# Nanobody variants against an ArsR family regulator

The nanobody covers a surface formed by two helices and their adjoining loops on a DNA-binding transcriptional regulator of the ArsR family from Actinomycetes. Leucines and alanines give this patch a nonpolar character, while arginines and glutamates supply charge. All structures and outcomes here come from computational prediction, and real binding may differ.

Target sequence: MTQHTATRDTAPGAPGPEASGAARCPADGTVPGQDGQDGQEVAELSPAVHAFLKALASPARQRVMLLFARGAELTVGQVAEATGLAQPRASEQLAELRRGGILTSRKDGKTVLHRADKRASAAALAELQAYLQHCC

Starting nanobody: QVQLVESGGGVVQPGRSLRLSCAASGFISDVLLEGWYRQAPGKQRELVASIIVYVNTINYADSVKGRFTISRDNSKNTMYLQMNSLKPEDTAVYYCATYILEGRSLPAYWGQGTQVTVSS

Backbone model:
């Protein structure tokens, strides 16, 4: 068992994993399972976690994400203005953040407003944390 | 109501320095982002440098990284842009802006701008 007192988990998420597969990582010093030990048993991260990580992997997207503090709801135009991105580029970054579950959007009349998706983000973080604690 | 006033612009030779100031006329407790933006003739406004306040994260445009430094003096409610090694490409009107959280809105206050001209 690995005791993790590190603060790398900066978001104490409400757990609600929608894990599609059990993590099957090599043991962290424990004896491998018994029957049928000749196959690789490491599971890949779920598609949801993969999309979440991909969305976060860009420093430009990280800066966009940081605009959505404390329930802020923003249009593409407001994001473009604050970040200095051209509007098509800002739209692409927001779409990637939506695909990664970091943002969600809603229509307000003809306007699309983006906001942080706390539930989807918490679920992705919980799944990633479980994977790392038991698989790696 | 917040009013932002830029100062410190002027005409300088390449390689010289200028320091821009952005003074705010009121205290705001919910600032999310403070930044400097510039607009050259015929170009769109671009980000120069910004601070995301709640995480104290500073970002610079690639074109100014290593030459420009953003800073803040909280006691004077003033943001600065130190511009070293100025190039003709830095010629623009420079604006400061402050984005605040107001409910779910993120309204911005903009200064009127200060001209910086770098010419041989």
């Amino acid at each position: 068992m690995t005791q993790h007192t590190a603060t790398r988990d900066t978001a104490p998420g409400a757990p609600g994993p929608e894990a599609s597969g059990a993590a099957r990582c090599p043991a962290d010093g424990t004896v491998p399972g018994q029957d049928g030990q000749d196959g690789q048993e490491v599971a890949e991260l779920s598609p949801a976690v993969h999309a979440f990580l991909k969305a976060l992997a860009s420093p430009a997207r990280q800066r966009v994400m940081l605009l959505f503090a404390r329930g802020a709801e923003l249009t593409v135009g407001q994001v473009a203005e604050a970040t200095g991105l051209a509007q098509p580029r800002a739209s692409e970054q927001l779409a990637e953040l939506r695909r990664g579950g970091i943002l969600t959007s809603r229509k307000d009349g003809k306007t699309v407003l983006h906001r942080a998706d706390k539930r989807a983000s918490a679920a992705a973080l919980a799944e990633l944390q479980a994977y790392l604690q038991h698989c790696c | 109501q917040v009013q932002l006033v830029e100062s410190g612009g002027g005409v300088v030779q390449p390689g010289r320095s200028l320091r821009l100031s952005c003074a705010a006329s009121g205290f705001i407790s919910d600032v999310l982002l403070e930044g400097w933006y510039r607009q050259a003739p015929g170009k769109q406004r671009e980000l120069v440098a910004s601070i995301i306040v709640y995480v104290n994260t500073i970002n610079y445009a690639d074109s100014v990284k290593g030459r420009f430094t953003i800073s803040r003096d909280n006691s004077k409610n003033t943001m600065y842009l130190q511009m070293n090694s100025l190039k003709p490409e830095d010629t623009a009107v420079y604006y400061c802006a402050t984005y605040i959280l107001e409910g779910r809105s993120l309204p911005a206050y903009w200064g009127q701008g200060t001209q910086v001209t770098v010419s041989s």

Residues are numbered sequentially along each chain, without an antibody numbering scheme. Each design is made from and compared with the parent sequence, meaning the best nanobody so far.

## CDR3 and CDR1 along the target's helices and connecting loop

Design 1 carries R104W. In CDR3, Arg104 lies against target Gly71 and Glu73, forming a salt bridge and a backbone hydrogen bond with the latter, although the like charge of target Arg106 is nearby. Computed binding goes down, and the parent sequence stays. Tryptophan keeps only the backbone bond. The lost charge pair and packing probably outweigh the contacts gained elsewhere by binder Tyr37, Leu47 and Leu101.

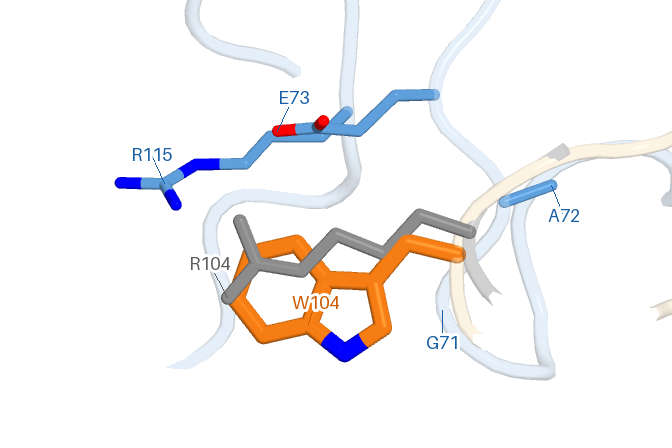
R104W near target Gly71, Ala72, Glu73 and Arg115, with the old side chain in gray, the new one in orange and target residues in blue. In every panel, a dashed line is a polar contact in that particular model; the text goes by what most predictions agree on, which may be fewer bonds.

Design 2 combines Y99F and S105D in CDR3. Tyr99 hydrogen-bonds to target Glu81 and rests on Ala82, whereas Ser105 has no lasting contact. This is a better predicted binder and becomes the parent sequence. Phe99 packs against both Glu81 and Ala82, Asp105 accepts a hydrogen bond from target Gln78, and framework Trp110 gains one to Glu81. That bond may compensate for the missing tyrosine hydroxyl, but the gain cannot be assigned to either mutation alone.

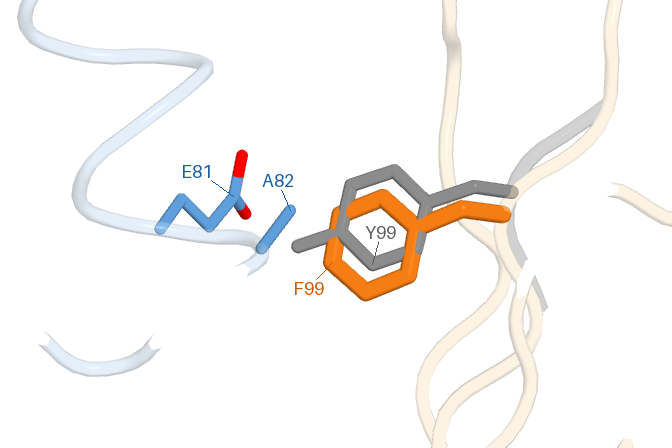
Y99F beside target Glu81 and Ala82.

Design 3 introduces L106I at a CDR3 leucine that sits against target Leu74. It is predicted to bind much worse and is dropped. Isoleucine still meets Leu74 and adds target Ala72, but binder Tyr54 trades its hydrogen bond to the target Leu66 backbone for one to Arg70. Branching closer to the main chain may alter how the nanobody seats, even though size and hydrophobicity are conserved.

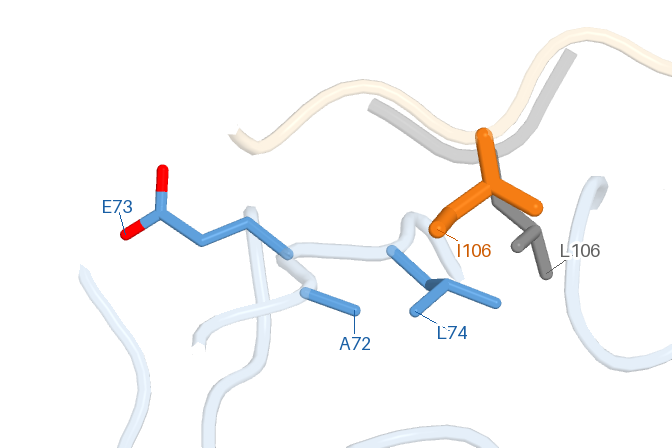
L106I with target Ala72, Glu73 and Leu74, the old binder superimposed on the new pose.

In design 4, L32Y replaces the CDR1 leucine that contacts target Leu67. Computed binding falls steeply, so leucine is retained. The variant cannot be placed reliably on the target, which leaves its contacts unknown. One possibility is that the site lacks room for a rigid aromatic ring.

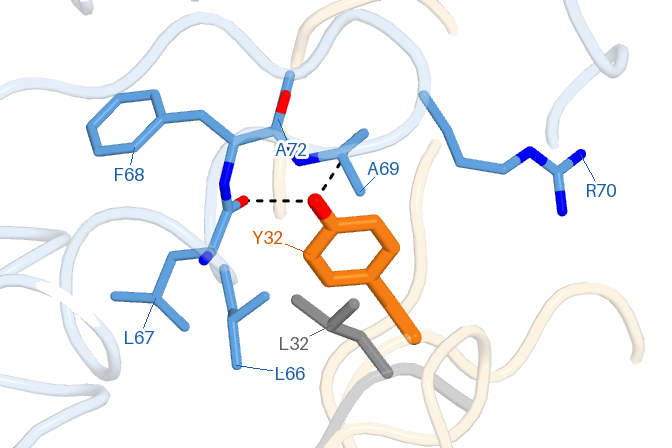
L32Y with target residues Leu66 through Arg70 and Ala72.

Design 5 makes E102R in CDR3, where the glutamate has no stable partner on the target. The mutation is predicted to be helpful and is carried forward. Arginine has no stable partner either, although neighboring Leu101 now reaches target Ala72. The contacts do little to explain the gain, which might reflect a change in loop shape or overall charge.

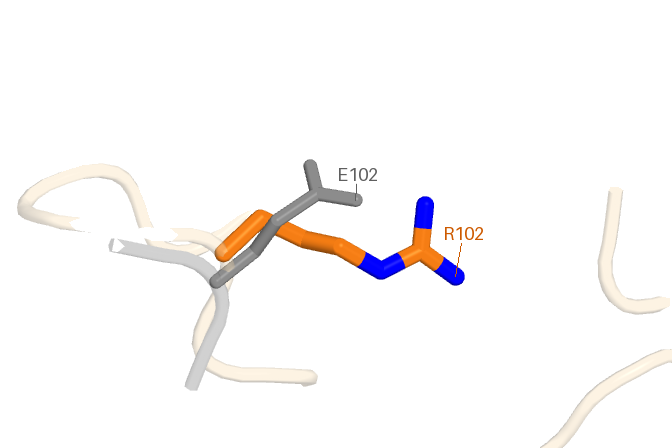
E102R, with no target residue near enough to be drawn.

## The CDR2 face and the contacts at Arg70 and Leu74

Design 6 lengthens a CDR2 side chain through N59Q. Asn59 both packs against target Arg63 and hydrogen-bonds to it. The result is inferior by the score and is set aside. Glutamine preserves the packing but loses the bond, suggesting that the extra methylene moves the amide out of position.

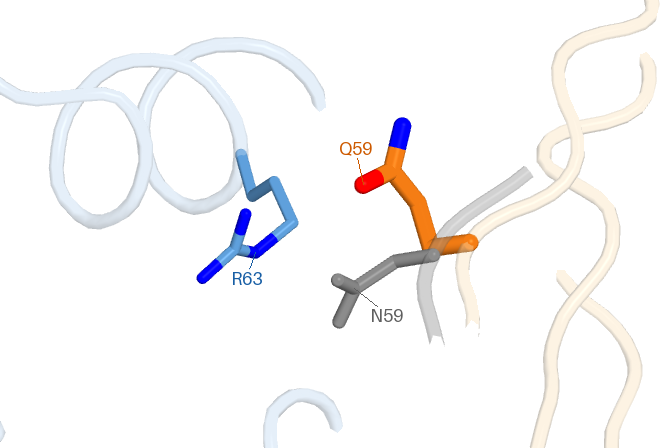
N59Q next to target Arg63.

Design 7 pairs D30E in CDR1 with Y54T in CDR2. Asp30 forms a salt bridge with target Arg70, while Tyr54 hydrogen-bonds to the target Leu66 backbone and leans on Ala69. The pair gives a poorer predicted binder and is not kept. Glu30 maintains the salt bridge, but Thr54 touches Arg70 in place of the tyrosine's partners. Threonine's short reach is a plausible cause, though the two mutations are not tested separately.

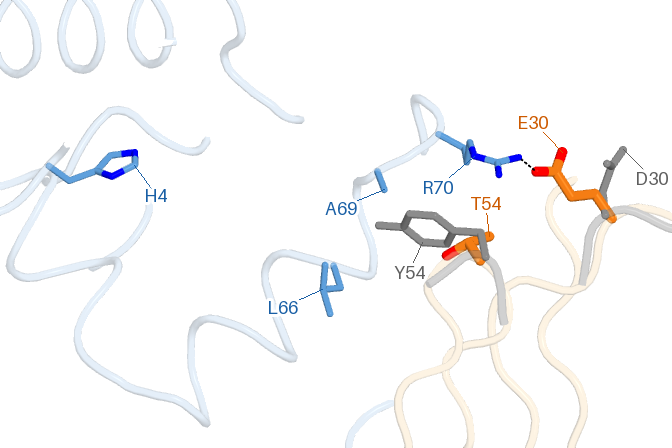
Y54T and D30E with target His4, Leu66, Ala69 and Arg70.

Design 8 carries L106H, again replacing the CDR3 leucine that rests on target Leu74. Computed binding goes down sharply, and the parent sequence is unchanged. Histidine contacts Leu74 and target Gln78, with a backbone hydrogen bond to the latter. However, binder Tyr54 loses its hold on Leu66 and Ala69, and binder Arg104 loses its backbone bond to Glu73. As with isoleucine, a different shape here appears to disturb other parts of the interface.

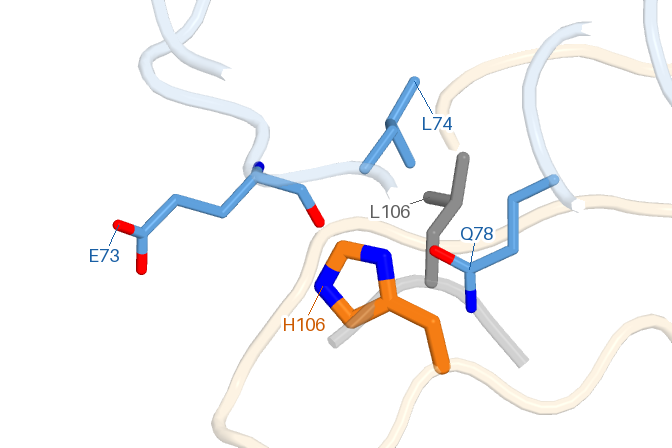
L106H with target Glu73, Leu74 and Gln78, the old binder overlaid on the new pose.

Design 9 introduces T57D at a CDR2 threonine with no persistent target contact. It is predicted to bind better and becomes the parent sequence. Asp57 forms a salt bridge with target Arg63, while binder Asn59 gives up its hydrogen bond to that residue. A carboxylate probably suits the positively charged arginine better than the neutral amide alone does.

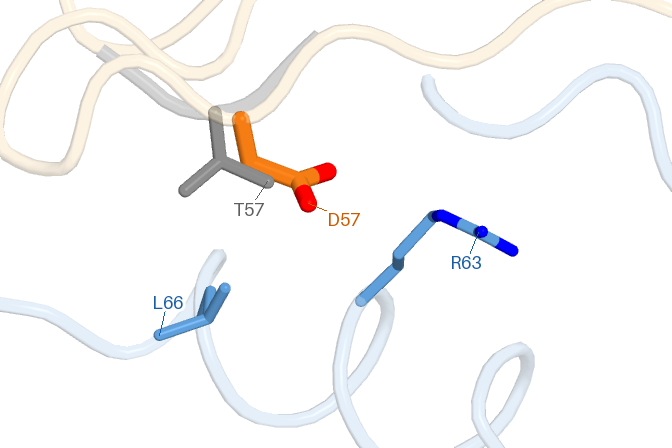
T57D beside target Arg63 and Leu66.

In design 10, Y54R replaces the tyrosine that now packs against target Leu66 and Ala69 and bonds to the Leu66 backbone. The mutation is predicted to be harmful and is discarded. Arg54 settles on no target residue. A flexible, charged chain seems a poor substitute for a ring that covers nonpolar surface while holding a hydroxyl toward the backbone.

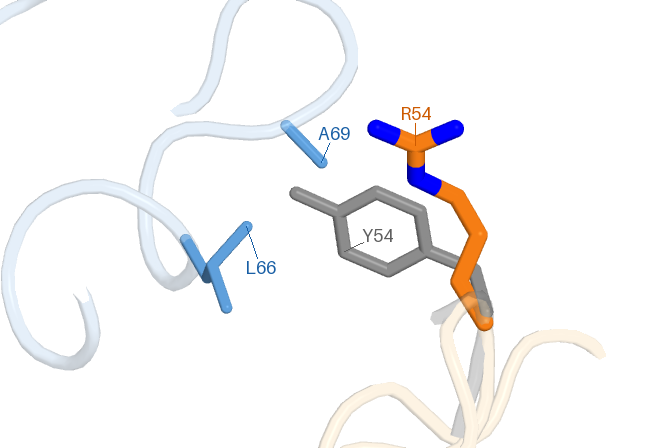
Y54R with target Leu66 and Ala69.

## CDR2 and CDR3 around the connecting loop

Design 11 combines N59Y and L101E. In the parent sequence, Asn59 lies against target Arg63, and Leu101 against target Arg70. Computed binding is essentially unchanged, and neither mutation is adopted. Both new residues preserve that packing, and Glu101 adds a salt bridge to Arg70. The cost of removing water from the charges may cancel the benefit, or the two mutations may offset each other.

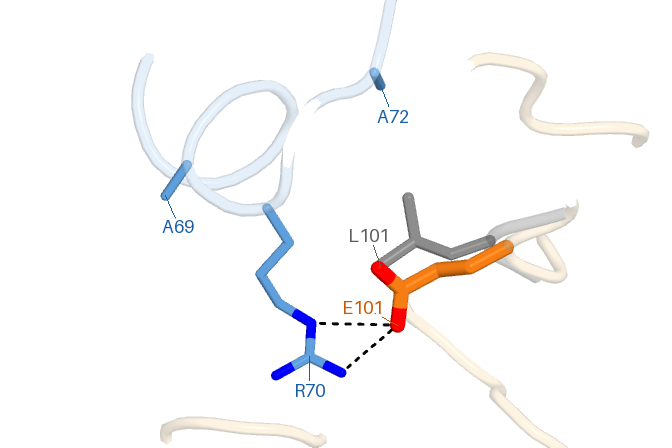
L101E near target Ala69, Arg70 and Ala72.

Design 12 makes D105N, neutralizing the aspartate that hydrogen-bonds to target Gln78. The change is predicted to be harmless but brings no advantage, so Asp105 stays. Asparagine makes no consistent contact, implying that the bond contributes little. This hints that Y99F matters more in design 2, without establishing it.

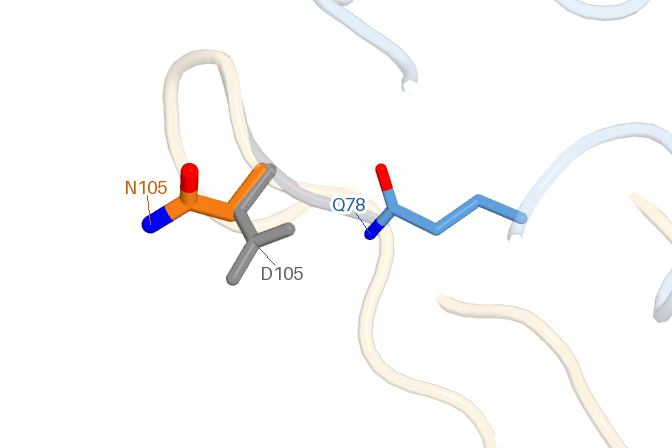
D105N beside target Gln78.

Design 13 carries V55F and L101G. Val55 in CDR2 touches target Leu66, and Leu101 touches target Arg70. The variant is a far poorer predicted binder and is dropped. Phe55 reaches target Leu66 and Ala69, Gly101 loses contact, and the nanobody shifts on the target. Framework Arg45 gains a salt bridge to target Glu81, but binder Tyr54 and Arg104 lose their hydrogen bonds to the target backbone. Added bulk in CDR2, a more flexible CDR3, or both could be responsible.

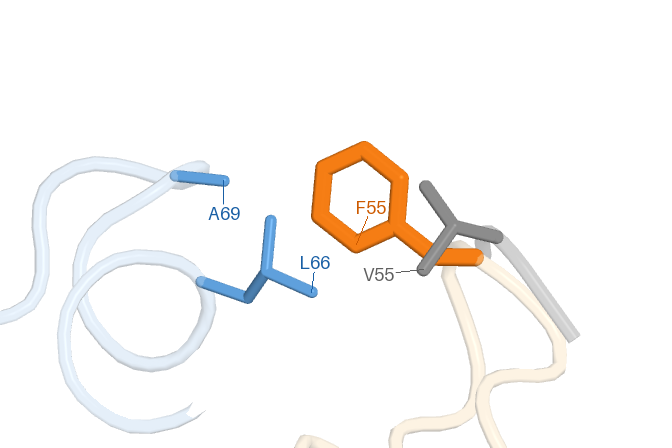
V55F with target Leu66 and Ala69.

Design 14 joins L101P with R104K. Leu101 rests on target Arg70, while Arg104 contacts target Gly71 and Glu73. By the score, the design is about level with the parent sequence, which is retained. Proline still meets Arg70, and lysine loses Gly71 but keeps the packing, salt bridge and backbone bond at Glu73. Set against the tryptophan variant, this suggests that positive charge matters more at position 104 than arginine itself.

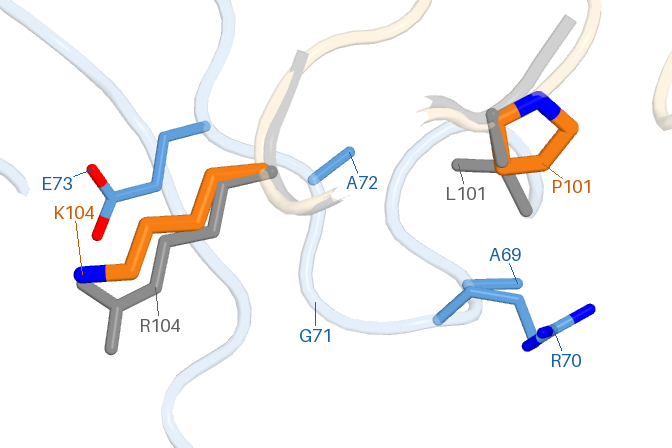
R104K and L101P along target residues Ala69 through Glu73.

Design 15 combines Y54L and G103Y. Tyr54 engages target Leu66 and Ala69, while Gly103 in CDR3 only grazes target Arg70. Computed binding drops markedly, and both mutations are discarded. Leu54 has no steady partner, and Tyr103 remains at the margin of Arg70. Binder Arg104 also loses its backbone bond and packing with Glu73, and framework Tyr37 its packing on Ala82. Removing Tyr54 probably contributes, but replacing glycine may also strain CDR3.

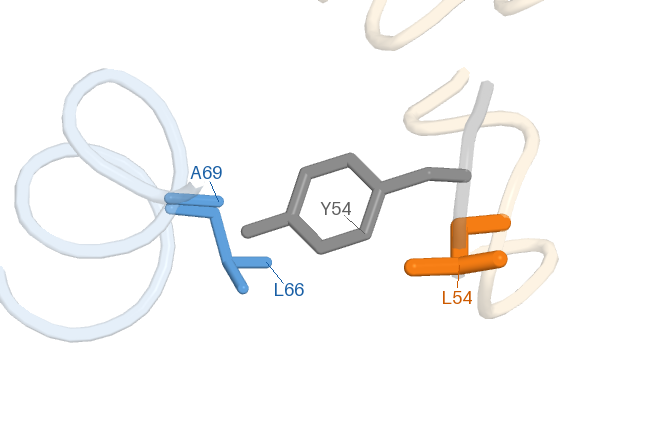
Y54L near target Leu66 and Ala69.

## The interface as a whole

Design 9 is the best overall. It carries T57D, Y99F, E102R and S105D and is predicted to bind far better than the starting nanobody, with a confidently modelled interface.

Final sequence: QVQLVESGGGVVQPGRSLRLSCAASGFISDVLLEGWYRQAPGKQRELVASIIVYVNDINYADSVKGRFTISRDNSKNTMYLQMNSLKPEDTAVYYCATFILRGRDLPAYWGQGTQVTVSS

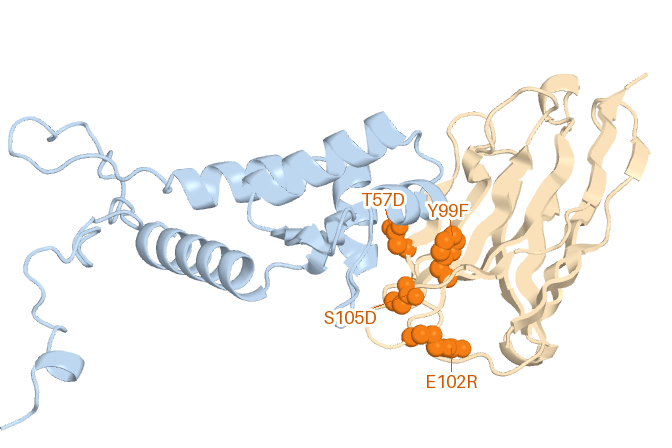
The final complex, with the target in pale blue, the binder in pale orange and side chains that differ from the start as orange spheres.

The predictions favor closely fitted nonpolar side chains on the target's leucines: binder Leu106 on Leu74, Leu32 on Leu67, and Ile52, Tyr54 and Val55 on Leu66. Tyrosine is preferred at position 54, where it also bonds to the target backbone. Binder Phe99 and framework Tyr37, Leu47 and Trp110 cover target Glu81 through Thr83, although these framework positions are not varied.

Around this core, the predictions favor complementary charges: aspartate at binder position 57 for target Arg63, an acidic residue at 30 for Arg70, and arginine or lysine at 104 for Glu73. Arginine is preferred to glutamate at 102 for reasons that remain unclear, and positions 101 and 105 accept some variation.

The predictions disfavor reshaping binder Leu106, placing tyrosine at 32 or glutamine at 59, replacing Tyr54, and exchanging the charge at 104 for an aromatic ring. They also caution against gaining local contacts at the expense of the hydrogen bonds to the target backbone at Leu66 and Glu73, since loss of one or both accompanies most of the large drops in computed binding.